Antibody variants against a HigA family antidote protein

The starting design was an antibody Fv modelled against an addiction module antidote protein of the HigA family, from Pseudomonadota. All structures and changes in binding described here come from computation, not from measurement.

Target: MTAAAHHPGGVLAQRLEAVGVSPTELARQLGVPANRVTQIINGKRGVTGDSALRFAHWFGDAPEFWMNLQSRYDLELAEAESGRAIRSLPTGPAVRGHKPNRHVKST

Starting design: VH: QVQLVQSGAEVKKPGASVKVSCKAFGYTFLTLLIHWVRQAPGQGLEWVGWIIAGFGMTRYAQKFQGRVTMTRDTSISTAYMELSRLRSDDTAVYYCARLDLSGSGSLDSWGQGTMVTVSS VL: DIQMTQSPSSVSASVGDRVTIACQASQYIGTSLNWYQQRPGKAPQLLIYKASNLQSGVPSRFSGSGSGTDFTLTINSLQPEDFATYYCQQLRKGILTFGGGTKLEIK

Computed backbone of the complex, before any changes:
Amino acid sequence: MTAAAHHPGGVLAQRLEAVGVSPTELARQLGVPANRVTQIINGKRGVTGDSALRFAHWFGDAPEFWMNLQSRYDLELAEAESGRAIRSLPTGPAVRGHKPNRHVKST
Amino acid sequence: QVQLVQSGAEVKKPGASVKVSCKAFGYTFLTLLIHWVRQAPGQGLEWVGWIIAGFGMTRYAQKFQGRVTMTRDTSISTAYMELSRLRSDDTAVYYCARLDLSGSGSLDSWGQGTMVTVSS
Amino acid sequence: DIQMTQSPSSVSASVGDRVTIACQASQYIGTSLNWYQQRPGKAPQLLIYKASNLQSGVPSRFSGSGSGTDFTLTINSLQPEDFATYYCQQLRKGILTFGGGTKLEIK
């Protein structure tokens, strides 16, 4: 159901191809197990703060770049799985009020 | 929005060197992967190499190994390509172009080109 | 290195025609194939990335297809401004290669 088109691993794979570095070599240079990098590339593992710091260090990014990719992916996945149901839920104390005399509605 | 502006045309003699600059505007320079591509008159596009602005890591096409050096100055957001021991067949327009590492994976922004003429 | 062979090297066509340009990679490159347009005296401009994705601002009469080793660029309903040279390009293992180009002349 979920397309993995925006998984951070796709960006990682693209960058490694562009500079000609294997996932295994990146893992060696970052001091992490090879399967950590390959699982991220394959969309089987998310980017944690630790991974974001290591990738950002190696590529010269801000760590927030990688965390934002992961956050966007998490939201896209949740939207695809639960978005319609979530949108049917009530909102918090809100502008759902009466006319000019504003009333706070209890739910 | 994103712009790459290159230095002006150069005329050189065989055996000399040339250094072409490429200044980036509207980018976070340190995240750029800058490719250099040349085009001899009437000919196709030929890849010279690339540099990662943040770390200065480079890769050169085999044809140019030993004659090309790519550098950058991060304080002025500028990449450089220097080609030494020039020959007449190095006469070409030299382009810088950024590779979009995070999206298209393509050269999506190009400089205007710098004509380098090598003649005796 | 991966060599890119374009055909034809030149083509003449009339406004309104459908034109197809072929590009063949010497090795499997998946969908890692980009197309560029270069008008006379100008820098190249990205048209299509990852074989079939239209760059923002590119008219819908352009399309790309293919995967593996064989790719095509199609221009439906050729316009006078489409007079240009077209290049395919691959990037694998940190090495970038262009096709030889196809010059499109408008009759």

Numbering runs sequentially along each chain, and binder residues are marked VH or VL.

The Fv sat on a mostly helical patch. In CDR-H2, VH Trp50 and Ile52 rested against target Val19, while VH Phe55 met target Trp58 and Phe59. In CDR-H3, the backbones of VH Asp100, Leu101 and Gly103 hydrogen-bonded to target Gln14. VH Leu101 also lay against target Arg15, and VH Ser102 bonded to that arginine while touching target Phe65. VL Lys50 added a hydrogen bond to target Gln14, VL Leu91 covered target Ala18, and VL Arg92, Lys93 and Gly94 gathered around target Glu17. Each trial changed the working design, meaning the best variant so far, and was compared with it.

1. VH p.Ser104Asn made predicted binding much weaker and was dropped. The serine, in CDR-H3, had only grazed target Gln14, and with asparagine the Fv could not be placed reliably. So slight a contact did not explain the loss, although the loop may have needed a small residue here.

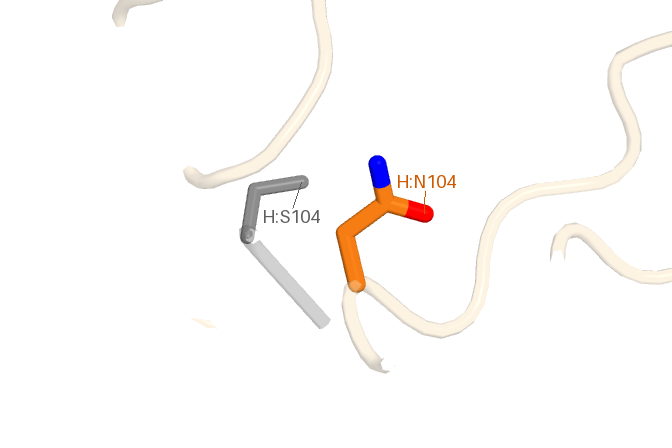
VH p.Ser104Asn is shown with the old side chain gray and the new one orange; target residues, blue in the close-ups, are too distant to appear here. Throughout, dashed lines are the polar contacts of just the one model drawn; the text follows the consensus of the predictions, so the two can differ.

2. With VH p.Gly103Asn, the Fv was far less likely to bind, by the model, so glycine stayed. Its backbone had hydrogen-bonded to target Gln14, whereas the variant had no dependable binding arrangement. Glycine allows tight turns and takes little room, and either property could have mattered in CDR-H3.

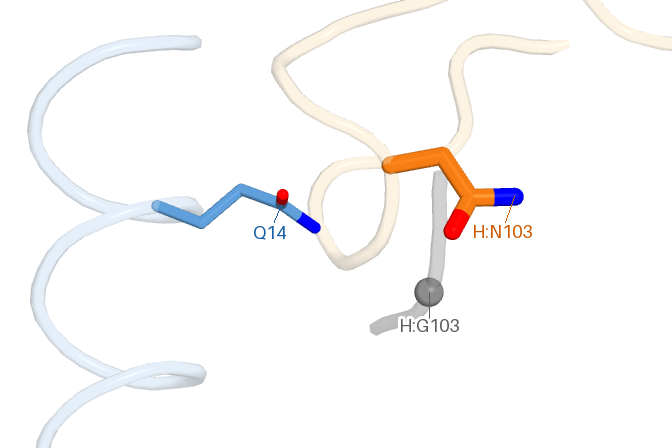
VH p.Gly103Asn is laid onto the earlier design's pose beside target Gln14.

3. The predicted effect of VH p.Leu33Val, in CDR-H1, was strongly negative, and leucine was retained. It had just reached target Ala18 and Val19, and the valine variant yielded no trustworthy complex. Valine is shorter and branches next to the backbone, so it may have filled this space poorly despite being similarly hydrophobic.

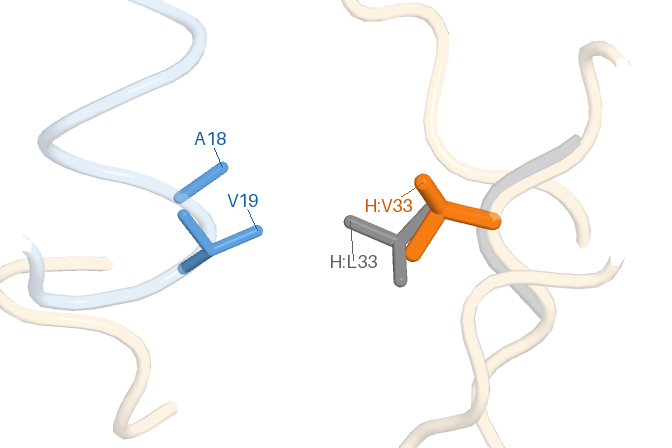
VH p.Leu33Val is superimposed on the earlier pose with target Ala18 and Val19.

4. VH p.Ser104Tyr was expected to reduce affinity sharply and was set aside. Serine's faint contact with target Gln14 again gave way to an uncertain placement of the Fv. Both an amide and an aromatic ring had now fared badly, suggesting that this part of CDR-H3 tolerated little extra bulk.

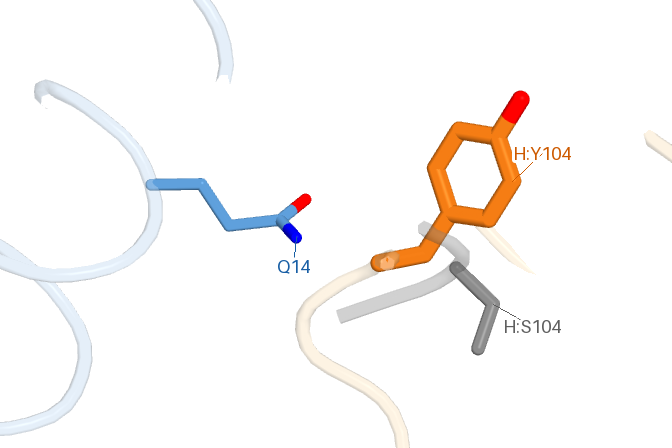
VH p.Ser104Tyr is overlaid on the earlier pose near target Gln14.

5. VH p.Gly54Asn strengthened predicted binding and entered the working design. Glycine at this CDR-H2 position had made no consistent contact, but asparagine settled against target Gly60. A target glycine leaves its backbone accessible, which plausibly suited a short polar side chain.

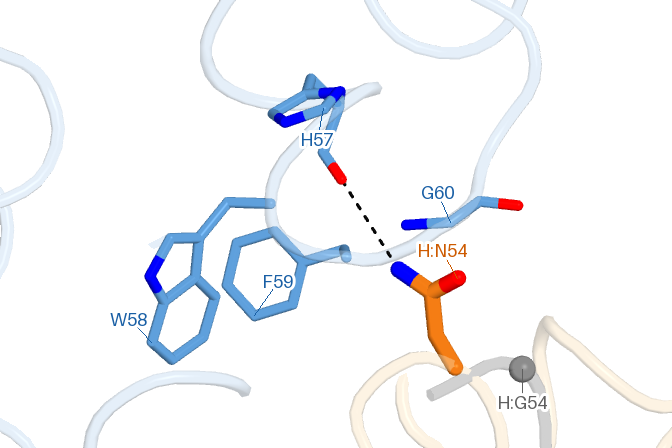
VH p.Gly54Asn appears with target His57, Trp58, Phe59 and Gly60.

6. VH p.Ser102Ala was expected to hurt binding and was not kept. Alanine preserved the contact with target Phe65 but, lacking a hydroxyl, lost the hydrogen bond to target Arg15. That bond probably contributed in this version of CDR-H3.

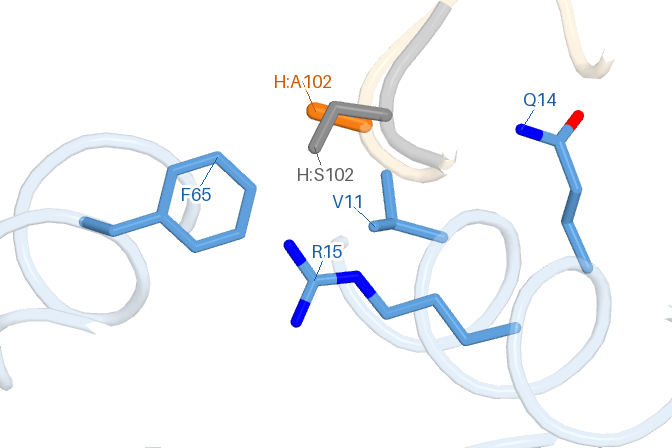
VH p.Ser102Ala is shown among target Val11, Gln14, Arg15 and Phe65.

7. The predicted effect of VH p.Gly105Phe was positive, and the mutation was carried forward. Where glycine had only brushed target Gln14, phenylalanine lay against both Gln14 and Arg15. VH Asn54 also gained a hydrogen bond to the backbone of target Trp58. In exchange, VH Leu101 and Gly103 lost their backbone bonds to target Gln14, and VH Ser102 lost its bond to target Arg15. An aromatic ring can cover the carbon stems of long polar side chains, and such packing may have helped outweigh those losses.

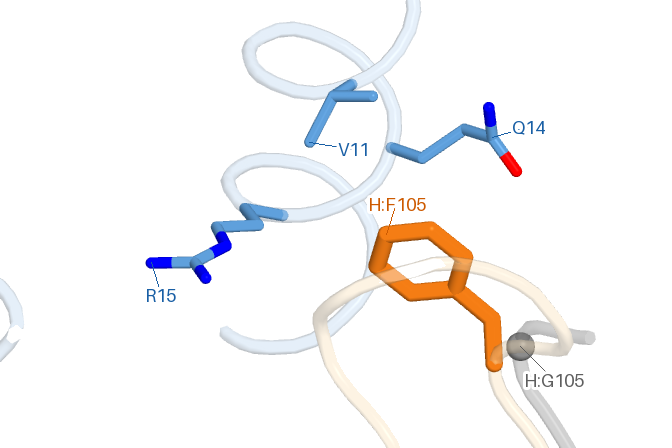
VH p.Gly105Phe is drawn with target Val11, Gln14 and Arg15.

8. VL p.Lys93Asn left predicted binding about the same, and the working design kept lysine. Both residues made the same hydrogen bonds to target Glu17, including one between the two backbones. This CDR-L3 position seemed to act through its main chain, which would explain why the side chain could change.

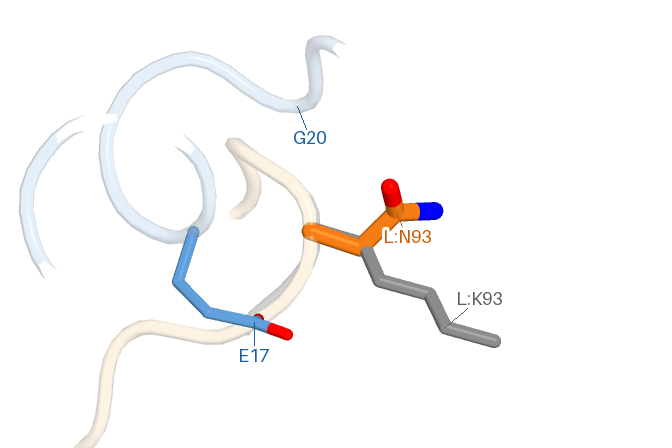
VL p.Lys93Asn appears beside target Glu17 and Gly20.

9. VH p.Leu33Met was expected neither to help nor to hurt, so leucine remained. Methionine sat more fully against target Ala18, while a contact between VH Asn54 and target Phe59, present in the working design, disappeared. Taken with the valine result, this suggested that the position needed a hydrophobic side chain with enough reach.

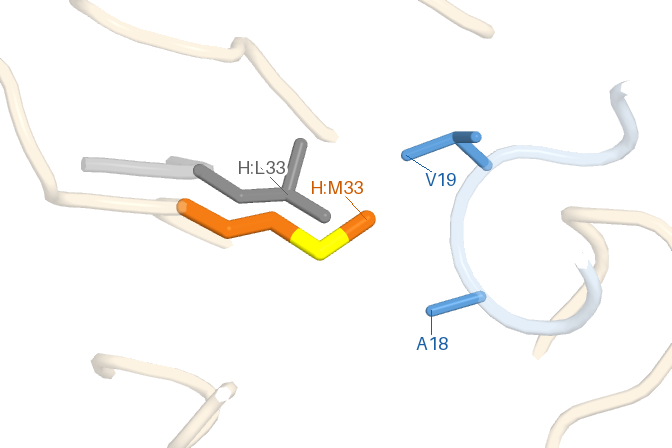
VH p.Leu33Met is shown with target Ala18 and Val19.

10. Predicted binding was far weaker after VL p.Arg92Pro, which was discarded. Arginine had lain along target Glu17 and formed a salt bridge with it, whereas proline scarcely reached it. Neighbouring VL Lys93 also lost its hydrogen bonds to that glutamate. Both the missing charge and proline's constraint on the backbone probably contributed, though this trial could not separate them.

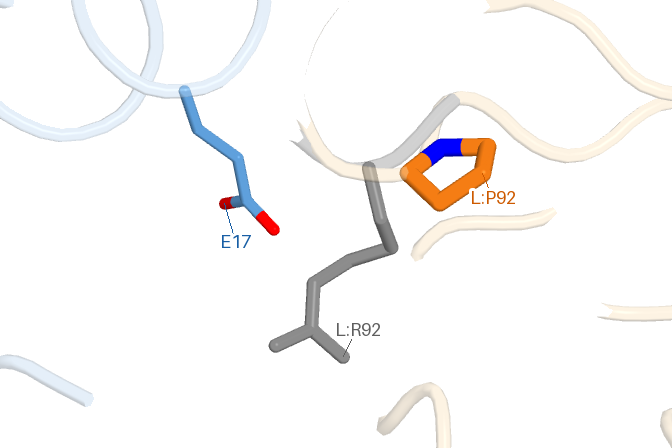
VL p.Arg92Pro is drawn next to target Glu17.

11. By the model, VL p.Gly94Leu left the Fv much less likely to bind, and it was not adopted. Glycine had shared a main-chain hydrogen bond with target Glu17, but no reliable complex emerged with leucine. The close approach of the backbones may have left little room for a side chain without disturbing CDR-L3.

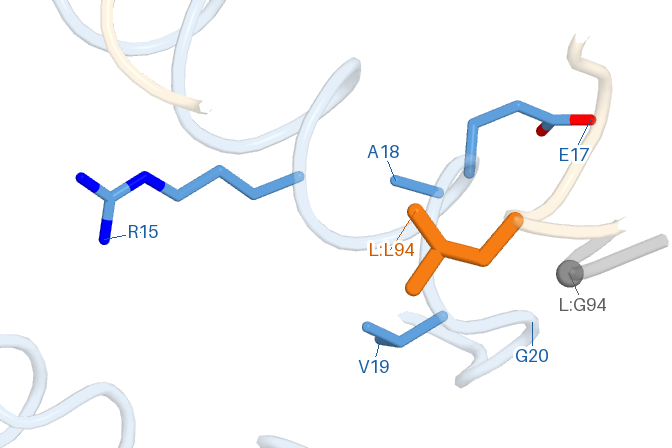
VL p.Gly94Leu is placed on the earlier pose with target Arg15, Glu17, Ala18, Val19 and Gly20.

12. VH p.Ser102Val had an essentially neutral predicted effect, and serine stayed. Each residue rested against target Phe65. Serine's hydrogen bond to target Arg15 had already gone when VH Phe105 arrived, which may explain why removing the hydroxyl now cost little, unlike in the alanine trial.

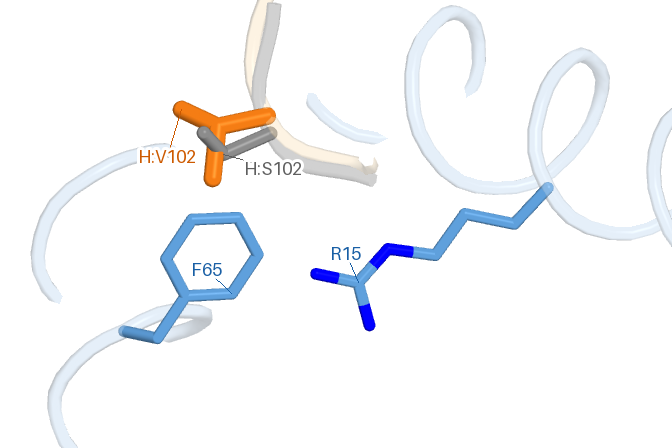
VH p.Ser102Val appears with target Arg15 and Phe65.

13. VH p.Arg59Tyr was expected to reduce affinity greatly and was rejected. The CDR-H2 arginine had skimmed target Val19 and Gly20, while tyrosine held no lasting contact. Elsewhere, VH Asn54 parted from target Phe59, VL Lys50 lost its hydrogen bond to target Gln14, and VL Arg92 lost its salt bridge to target Glu17. Losses across both chains suggested that the rigid ring had altered how the whole Fv sat.

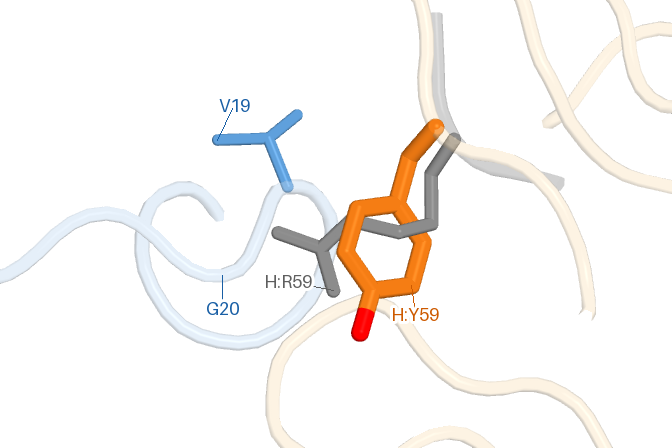
VH p.Arg59Tyr is shown near target Val19 and Gly20.

14. VH p.Phe55Asn was expected to enhance affinity and joined the working design. Phenylalanine had pressed against target Trp58, which asparagine touched only lightly. However, VH Ile52 now reached that tryptophan, and VH Arg59 gained a hydrogen bond to the backbone of target Val19. Removing the bulky ring may have let the rest of CDR-H2 fit more closely.

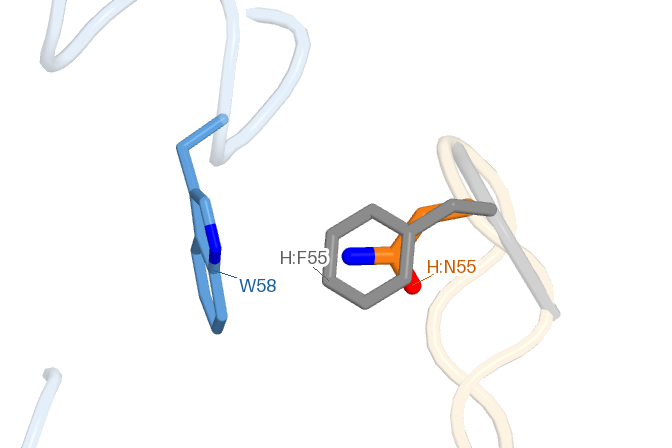
VH p.Phe55Asn is drawn beside target Trp58.

15. VL p.Gly94His had a large negative predicted effect, so glycine was kept. Histidine preserved the backbone bond to target Glu17 and added contacts with target Val19 and Gly20. Yet VL Lys93 lost its bond to the backbone of target Glu17, VH Ile52 left target Trp58, and VH Arg59 lost its bond to target Val19. As with leucine, added bulk here appeared to disrupt the surrounding fit.

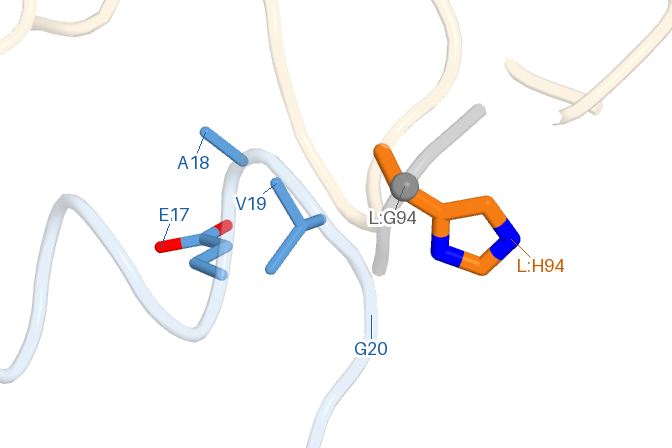
VL p.Gly94His appears with target Glu17, Ala18, Val19 and Gly20.

The best design of the series combined VH p.Gly54Asn, p.Phe55Asn and p.Gly105Phe. Its predicted binding was much stronger than that of the starting design, and its interface was modelled with confidence.

Final design: VH: QVQLVQSGAEVKKPGASVKVSCKAFGYTFLTLLIHWVRQAPGQGLEWVGWIIANNGMTRYAQKFQGRVTMTRDTSISTAYMELSRLRSDDTAVYYCARLDLSGSFSLDSWGQGTMVTVSS VL: DIQMTQSPSSVSASVGDRVTIACQASQYIGTSLNWYQQRPGKAPQLLIYKASNLQSGVPSRFSGSGSGTDFTLTINSLQPEDFATYYCQQLRKGILTFGGGTKLEIK

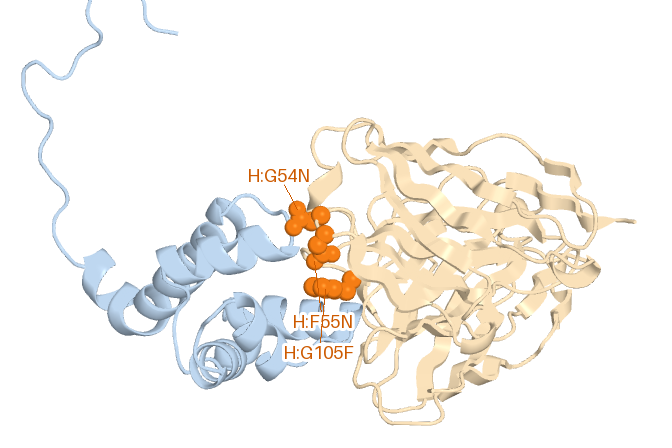
The final complex is shown with the target pale blue, the binder pale orange and the side chains that differ from the start as orange spheres.

Against this target, the predictions favored hydrophobic packing combined with hydrogen bonds to exposed backbone. In CDR-H2, VH Trp50, Ile52 and Met57 together covered target Val19, Val21 and Trp58. Asparagine suited VH position 54, bonding to the backbones of target His57 and Trp58, and was preferred to phenylalanine at VH position 55. VH Arg59 supplied a long donor to the backbone of target Val19. In CDR-H3, the model favored an aromatic ring at VH position 105 over target Gln14 and Arg15, alongside VH Leu101, with serine or valine at VH position 102 against target Phe65.

In the light chain, the favored arrangement kept VL Lys50 bonded to target Gln14 and VL Leu91 against target Ala18. Target Glu17 was held by the positive charge of VL Arg92 and the backbones of VL residues 93 and 94. The predictions argued against enlarging VH Gly103, VH Ser104 or VL Gly94, shortening VH Leu33 to valine, or putting tyrosine at VH position 59 or proline at VL position 92. Several of these residues made little direct contact, so a light touch on the target did not mean that a position was free to change.